Substitutions in a minibinder against bacterial enamine deaminase RidA

The binder covers a surface of bacterial enamine deaminase RidA made up of one face of a helix, the loop that follows it, and a second loop near the N-terminus. The helix presents two valines among charged side chains, while the loops offer a mixture of side chains and exposed backbone. Every structure and outcome described here reflects a computational prediction of the interface, not an experimental measurement.

Target sequence: MPVIKHNPKELFPQYRCYSHAMEIRGDSRMLVISGLNGYLADGKTMPESFEEQAEVIWTHIQTLLRSAGMDLHNLVSVRTYLADPSYDEANVRTRVKVLGTHEPTLTVVCCRLLDPKWKLEVEAVAAT

Starting binder, 91 residues: SSLMDRVIDASVDAMIAKLKGNRIISTEIYRALGKTDAEITPDSTERERGDIFLRHLAEALEKVADQPAEDRAEFARQIGLFRQAADAAAQ

Computed backbone of the complex, before any changes:
Amino acid sequence: MPVIKHNPKELFPQYRCYSHAMEIRGDSRMLVISGLNGYLADGKTMPESFEEQAEVIWTHIQTLLRSAGMDLHNLVSVRTYLADPSYDEANVRTRVKVLGTHEPTLTVVCCRLLDPKWKLEVEAVAAT
Amino acid sequence: SSLMDRVIDASVDAMIAKLKGNRIISTEIYRALGKTDAEITPDSTERERGDIFLRHLAEALEKVADQPAEDRAEFARQIGLFRQAADAAAQ
């Protein structure tokens, strides 16, 4: 088992369904995923709503994982850049529905994204 | 998504609107949602989807027994509201 969760009790309890740390052992292979936006496969069409953009991004993450012979349970780090803090509850809901009981390490922050229509951007790391 | 899936999503939003000030309870609500999604299948009926979420919510309520009574009472009230909406959607 090349990836180990670390959630020592000495830390504060998790808020929003994540692990405090995940350790990747030396016999793992890693997949590093670039920041993704909610563009459809044509690279031009982007849904309007936050929920649809997030759904598209998570579909892309799954496609990339499959291309590497991995799945969502191999995610060790997910970093989400939100255009506005009001999107965070929808962000959490979408993520937990996709990940089920899997709780990777997370960062969620707000920042100005490069295009005003982008409501979020997500980067990730997987390991097996 | 099914009608029950939309009811579940709306109920989570309502629960979080009332309970996000309690970080422990709000996390357990989201965990119940994740567990439910992991358990349902495309063949799950509306009734089964609602019952699965109710079961995980009941488990979540037990897990938060050490939280303030006011917050637990609000959580229990919200579970009751979901039960009513789920019964209507499963008709």
């Amino acid at each position: 088992m090349p990836v180990i969760k670390h959630n020592p009790k000495e830390l504060f309890p998790q808020y929003r369904c994540y692990s405090h740390a995940m350790e990747i052992r030396g016999d793992s292979r890693m997949l590093v995923i670039s920041g993704l936006n909610g563009y459809l496969a044509d690279g031009k069409t982007m849904p309007e709503s936050f929920e649809e953009q997030a759904e598209v991004i998570w579909t892309h993450i799954q496609t990339l994982l499959r291309s590497a012979g991995m799945d969502l349970h191999n995610l060790v780090s997910v970093r989400t850049y939100l255009a506005d803090p009001s999107y965070d509850e929808a962000n959490v809901r979408t993520r937990v529905k996709v990940l089920g009981t899997h709780e990777p390490t997370l960062t969620v922050v707000c920042c100005r994204l490069l295009d005003p229509k982008w409501k979020l951007e997500v980067e990730a790391v997987a390991a097996t | 998504s099914s009608l029950m899936d939309r009811v579940i999503d709306a109920s989570v939003d309502a629960m979080i609107a009332k309970l996000k000030g309690n970080r422990i309870i709000s996390t357990e609500i989201y965990r119940a949602l994740g567990k439910t999604d992991a358990e349902i299948t495309p063949d799950s009926t509306e009734r089964e989807r609602g019952d699965i979420f109710l079961r995980h919510l009941a488990e979540a309520l037990e897990k938060v027994a050490d939280q303030p009574a006011e917050d637990r009472a609000e959580f229990a009230r919200q579970i009751g509201l979901f039960r009513q909406a789920a019964d209507a959607a499963a008709q």

In the starting model, binder helix 1 and the loop after it face target E89, R93 and K97. Binder helix 2 spans the site, touching target P13 to C17, the target helix and target E103. Below, residues belong to the binder unless marked as the target's. Each candidate is made from and compared with the current lead, initially the starting design.

(1) R31→I is predicted to weaken binding. R31, in helix 2, lies against target C17 and forms a salt bridge with target E103. Isoleucine cannot form that ion pair, a likely cost, although the candidate's placement is too uncertain for its contacts to be read.

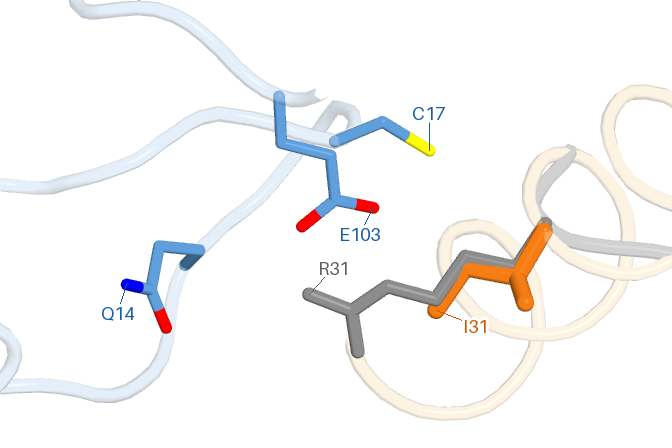
R31→I overlaid on the lead's pose, with the old side chain gray, the new one orange, and target Q14, C17 and E103 blue. Here and below, any dashes link polar atoms that lie close in one sampled model; some don't hold up in repeat predictions, and the text doesn't count them.

(2) I16→K with R31→F scores below the current lead. I16, in helix 1, rests against target E89, and lysine could in principle pair with that acid. Phenylalanine, however, removes the charge facing target E103. No reliable binding geometry emerges, and the two effects cannot be separated.

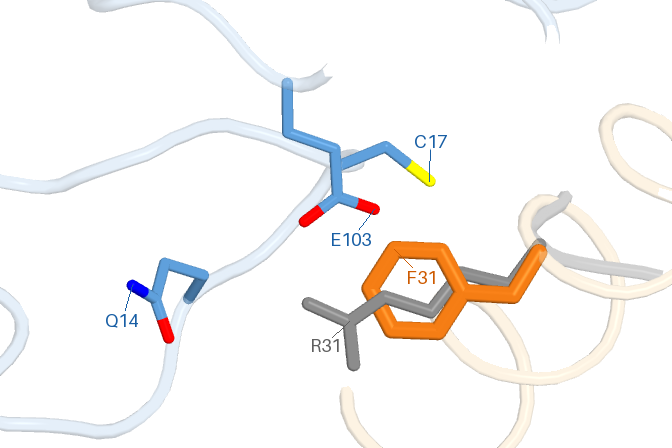
R31→F overlaid on the lead's pose, beside target Q14, C17 and E103.

(3) With L33→D and D37→Q, predicted affinity decreases. In the lead's helix 2, L33 covers target R93, V96 and K97, and D37 touches target K97. The candidate cannot be placed with confidence, but a carboxylate at position 33 plausibly suits this partly nonpolar patch less well than leucine.

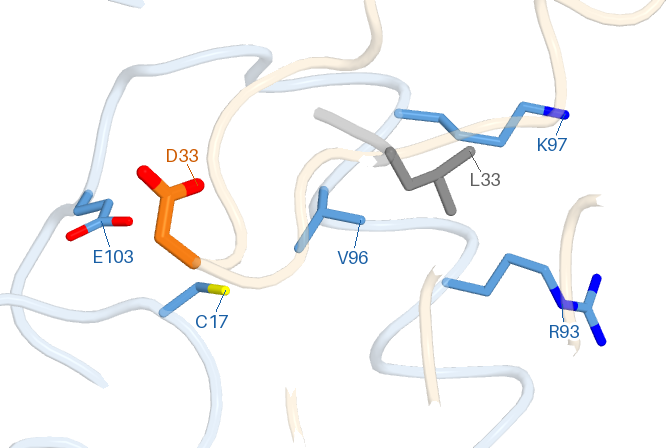
L33→D overlaid on the lead's pose, near target R93, V96 and K97.

(4) The candidate carrying I16→W and K35→L is expected to be a weaker binder. Tryptophan adds bulk where I16 meets target E89, and leucine replaces a helix 2 lysine that only grazes target T101. The modelled complex is too uncertain to show which change matters.

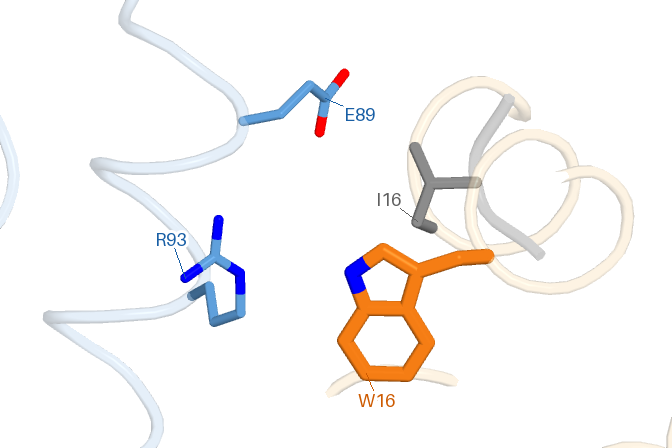
I16→W overlaid on the lead's pose, beside target E89 and R93.

(5) D37→S is predicted to strengthen binding greatly. Aspartate merely rests against target K97, whereas serine keeps that contact and adds a hydrogen bond to the same residue's backbone. A small hydroxyl can donate a hydrogen bond where a carboxylate cannot, which probably explains the gain. This candidate becomes the current lead.

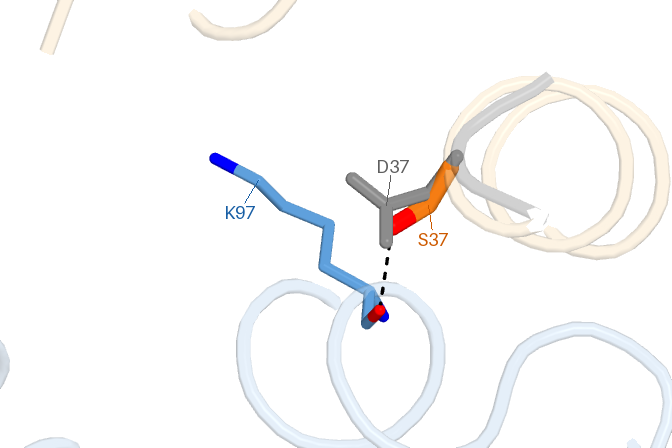
D37→S beside target K97.

(6) D9→E with T27→L is inferior by the score. In helix 1, E9 keeps the salt bridge to target K97 and adds packing against target R93 and K97. In helix 2, L27 touches target R16 and C17 but lacks threonine's hydrogen bond to the target R16 backbone. Elsewhere, Y30 gains a hydrogen bond to target E89, and V12 loses contact with target R93. The missing backbone bond may outweigh the additions, though neither substitution is tested alone.

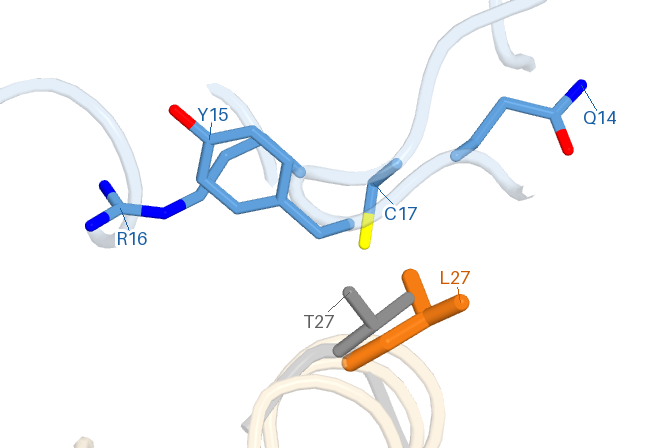
T27→L beside target Q14, Y15, R16 and C17.

(7) R23→M leaves predicted affinity about the same. Both side chains lie against target Y15, suggesting that this helix 2 position contributes through its long aliphatic portion more than its charge. The lead retains R23.

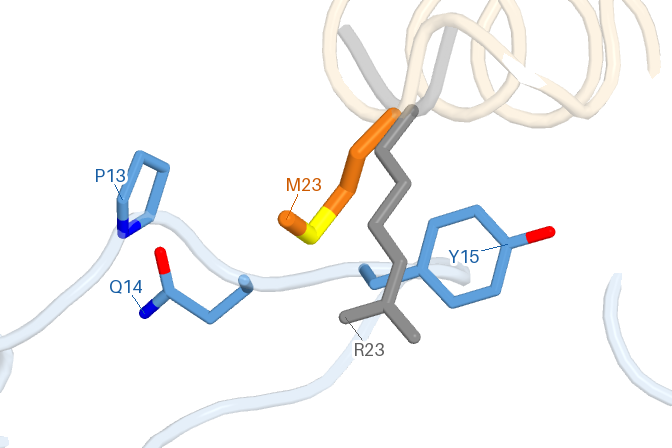
R23→M near target P13, Q14 and Y15.

(8) I16→V with K35→R scores about level with the current lead. The shorter valine only brushes target E89, where isoleucine makes fuller contact. K35 skims target G100 and T101, and arginine likewise hardly reaches target T101. These conservative substitutions appear tolerated, but neither is carried forward.

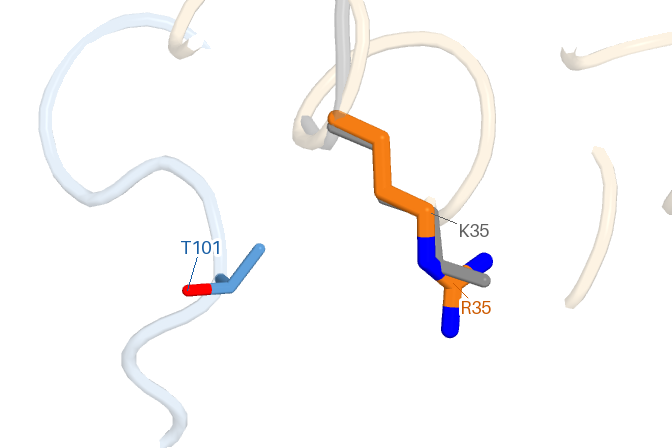
K35→R beside target T101.

(9) With K20→R and L33→Y, predicted affinity increases. In the loop between the helices, K20 makes only glancing contact with target Y15 and E89 in the current lead, whereas R20 forms a salt bridge with target E89. Y33 covers target R93, V96 and K97 as leucine does, but with a broader ring, and D9 gains a salt bridge to target R93. Either substitution or both may be responsible, and both join S37 in the new lead.

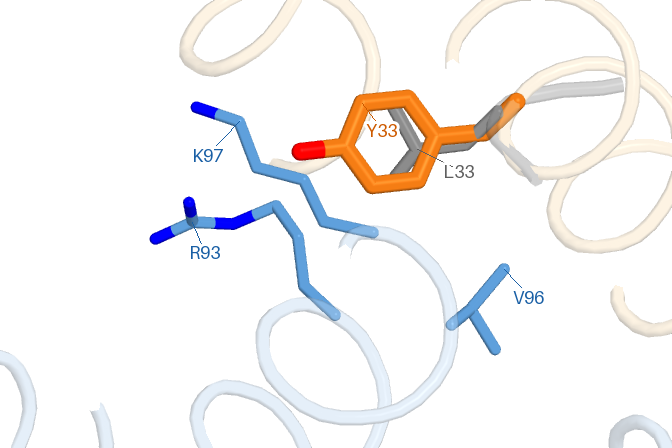
L33→Y beside target R93, V96 and K97.

(10) Y30→R with S37→M scores far below the current lead. Y30, in helix 2, sits against target R16, V92 and R93. Arginine still touches target V92 and pairs with target E89, but brings positive charge close to target R16. M37 contacts target K97 without serine's backbone hydrogen bond, and I16 loses its contact with target E89. Repulsion, reduced packing and the lost bond may all contribute.

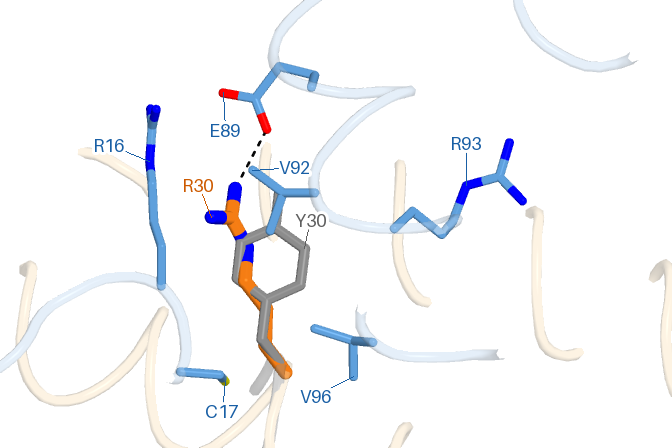
Y30→R among target R16, E89, V92 and R93.

(11) R20→E with Y33→F is predicted to weaken binding. E20 replaces the salt bridge to target E89 with two neighbouring negative charges, while F33 keeps the same packing partners as tyrosine. Helix 1 also loses the D9 salt bridge and V12 contact with target R93, and the I16 contact with target E89. The charge reversal seems the likelier cause, although a role for the tyrosine hydroxyl is not excluded.

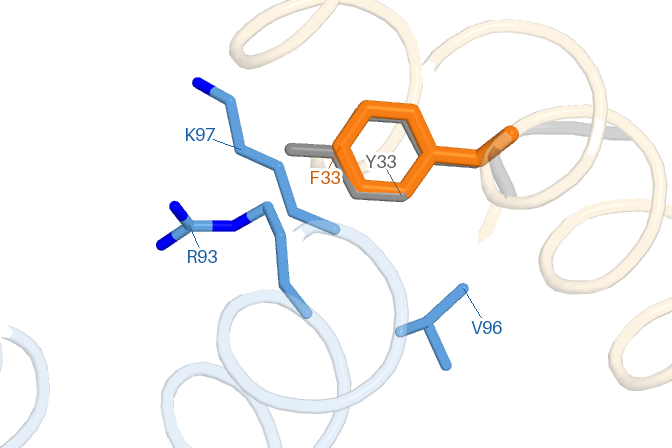
Y33→F beside target R93, V96 and K97.

(12) The candidate carrying R23→F and K35→Y is expected to be a much weaker binder. In the lead, R23 lies against target Y15 and K35 against target T101. Rigid rings may fit these sites less readily than flexible chains, but there is no dependable model of the complex to confirm this.

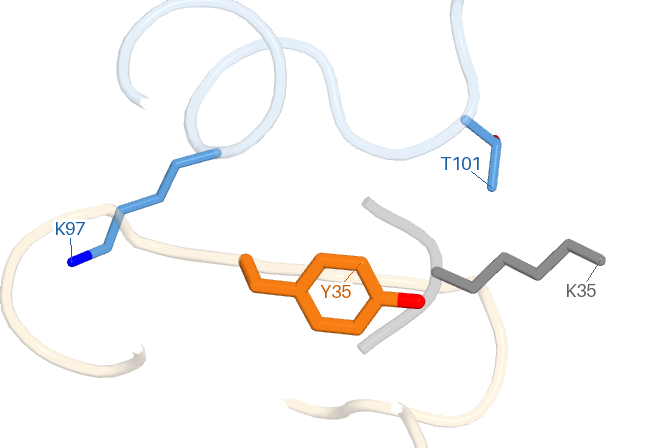
K35→Y overlaid on the lead's pose, near target K97 and T101.

(13) With D13→R and R31→I, predicted affinity decreases sharply. D13, in helix 1, forms a salt bridge with target R93, and arginine puts a like charge there instead. I31 gives up the salt bridge to target E103 and scarcely reaches target C17. The ion pairs of D9 with target R93 and R20 with target E89 also disappear, as does the I24 contact with target P13. Disrupted charge pairing is a plausible explanation.

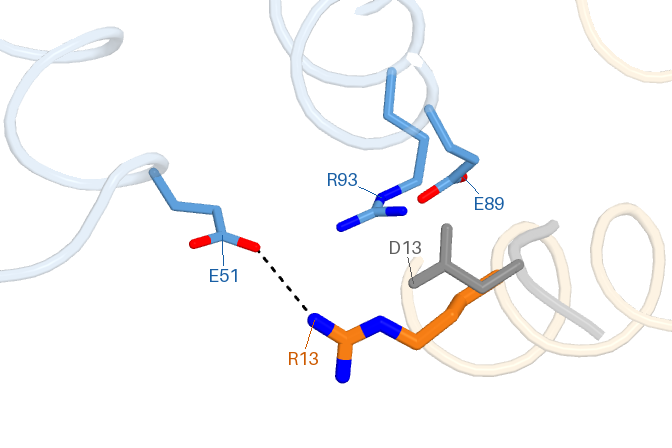
D13→R near target E51, E89 and R93.

(14) R23→D with R31→W is far inferior by the score. D23 still touches target Y15. W31 spreads over target C17, T101 and E103 but cannot form arginine's salt bridge, and I24 loses contact with target P13. Added bulk apparently does not replace the ion pair, in keeping with the other substitutions at position 31, though D23 may share the responsibility.

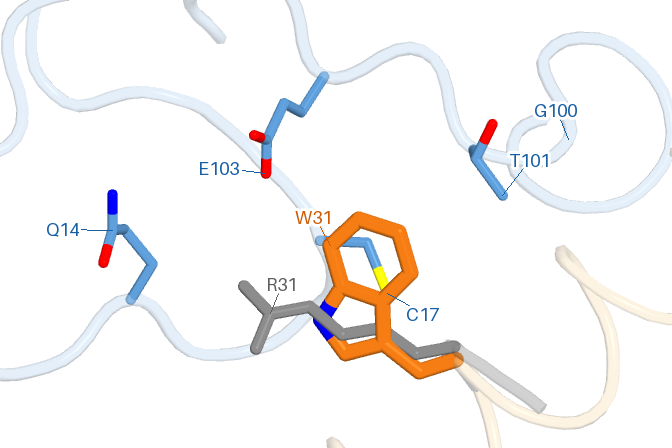
R31→W near target C17, T101 and E103.

(15) T27→P with Y30→Q is predicted to weaken binding greatly. P27 touches target Y15 but loses the hydrogen bond to the target R16 backbone, and proline may also distort helix 2. Q30 makes only faint contacts in place of tyrosine's packing against target R16, V92 and R93. In helix 1, the D9 salt bridge and V12 contact with target R93 are lost, along with the I16 contact with target E89.

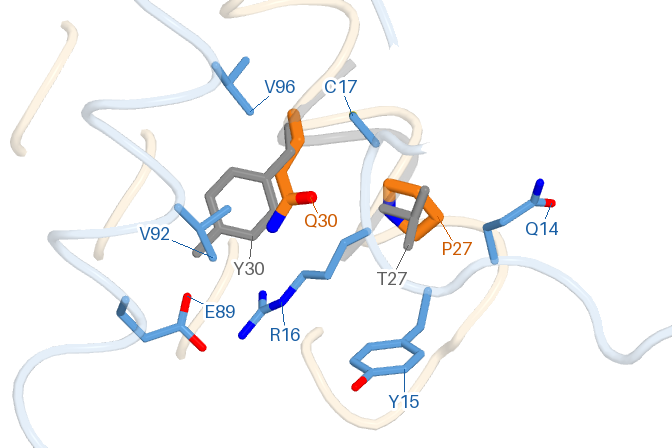
T27→P and Y30→Q among target Y15, R16, C17, V92 and V96.

(16) Y33→Q scores far below the current lead. Glutamine still reaches target R93, V96 and K97, so the identity of the partners does not explain the drop. Elsewhere, D9 gains packing against target R93 while D13 loses it, and K35 no longer rests on target T101. A polar amide probably covers the valine and the neighbouring aliphatic stems less effectively than a ring.

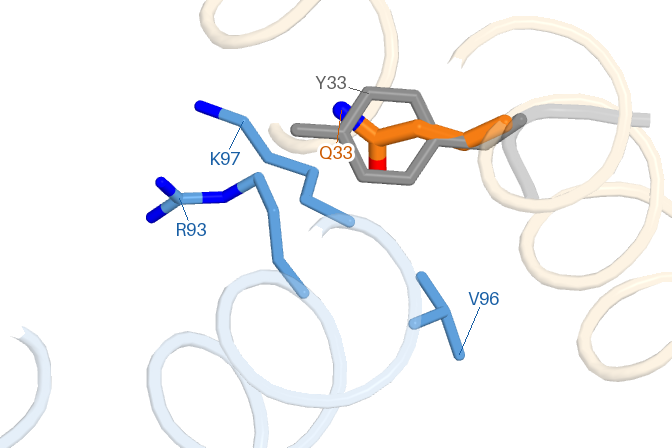
Y33→Q beside target R93, V96 and K97.

(17) With Y30→F, predicted affinity decreases. Both rings contact target R16, V92 and R93, so the contacts leave the result unexplained. The missing hydroxyl may have a polar role: Y30 hydrogen-bonds to target E89 in the starting model, although not in the current lead.

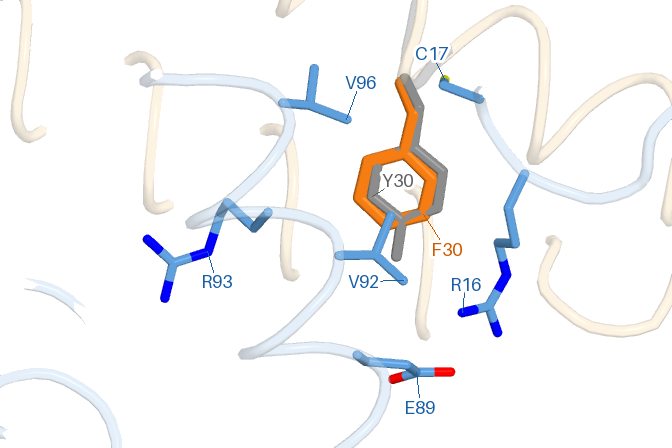
Y30→F among target R16, E89, V92 and R93.

(18) S37→E is expected to give a weaker binder. Glutamate remains against target K97 but loses the hydrogen bond to its backbone. Aspartate and methionine also lack this bond, supporting the inference that it underlies serine's advantage.

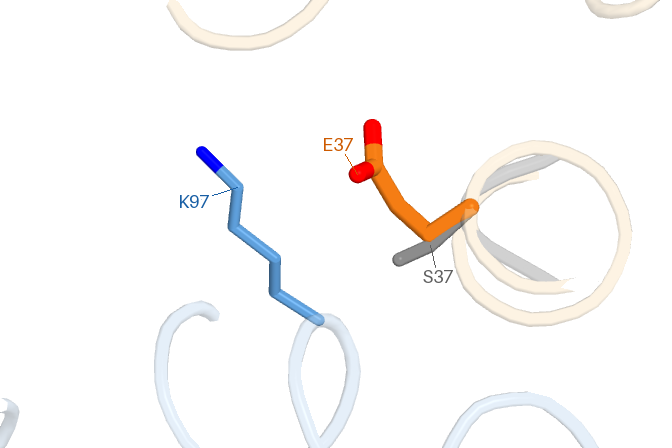
S37→E beside target K97.

The best design overall is candidate 9, which carries K20→R, L33→Y and D37→S. It scores far above the starting design, and its interface is predicted with confidence.

Final binder: SSLMDRVIDASVDAMIAKLRGNRIISTEIYRAYGKTSAEITPDSTERERGDIFLRHLAEALEKVADQPAEDRAEFARQIGLFRQAADAAAQ

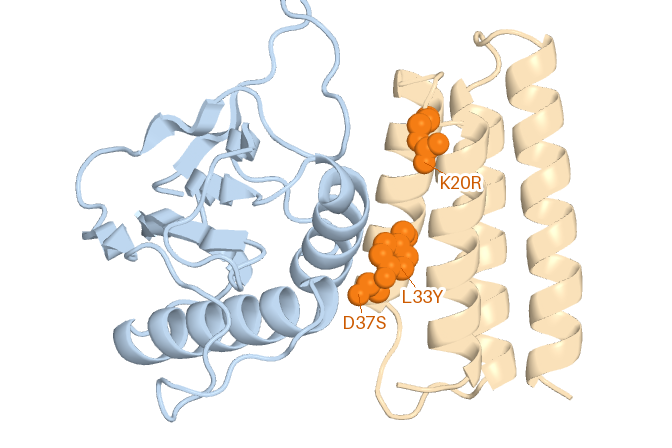
The final complex, with the target pale blue, the binder pale orange, and the substituted binder side chains R20, Y33 and S37 as orange spheres.

Against this RidA surface, the predictions favor a binder that combines backbone hydrogen bonds, aromatic packing and matched charges. Single substitutions give the clearest evidence, all in helix 2. They favor serine at position 37 for the target K97 backbone, arginine at 31 opposite target E103, tyrosine over phenylalanine at 30, and tyrosine over glutamine at 33, where a large, mostly nonpolar side chain covers target R93, V96 and K97. Paired substitutions suggest, less firmly, threonine at 27 for the target R16 backbone, an acid at 13 facing target R93, and arginine at 20 facing target E89. In the final model, D9 completes the charge pairing with target R93 and K97.

Positions 23 and 35 appear to tolerate other long, flexible side chains, though not aromatic rings at both together. The predictions disfavor like charges beside target R16, E89 or R93, acidic or amide side chains at 33, proline at 27, and trading a salt bridge or backbone hydrogen bond for hydrophobic bulk.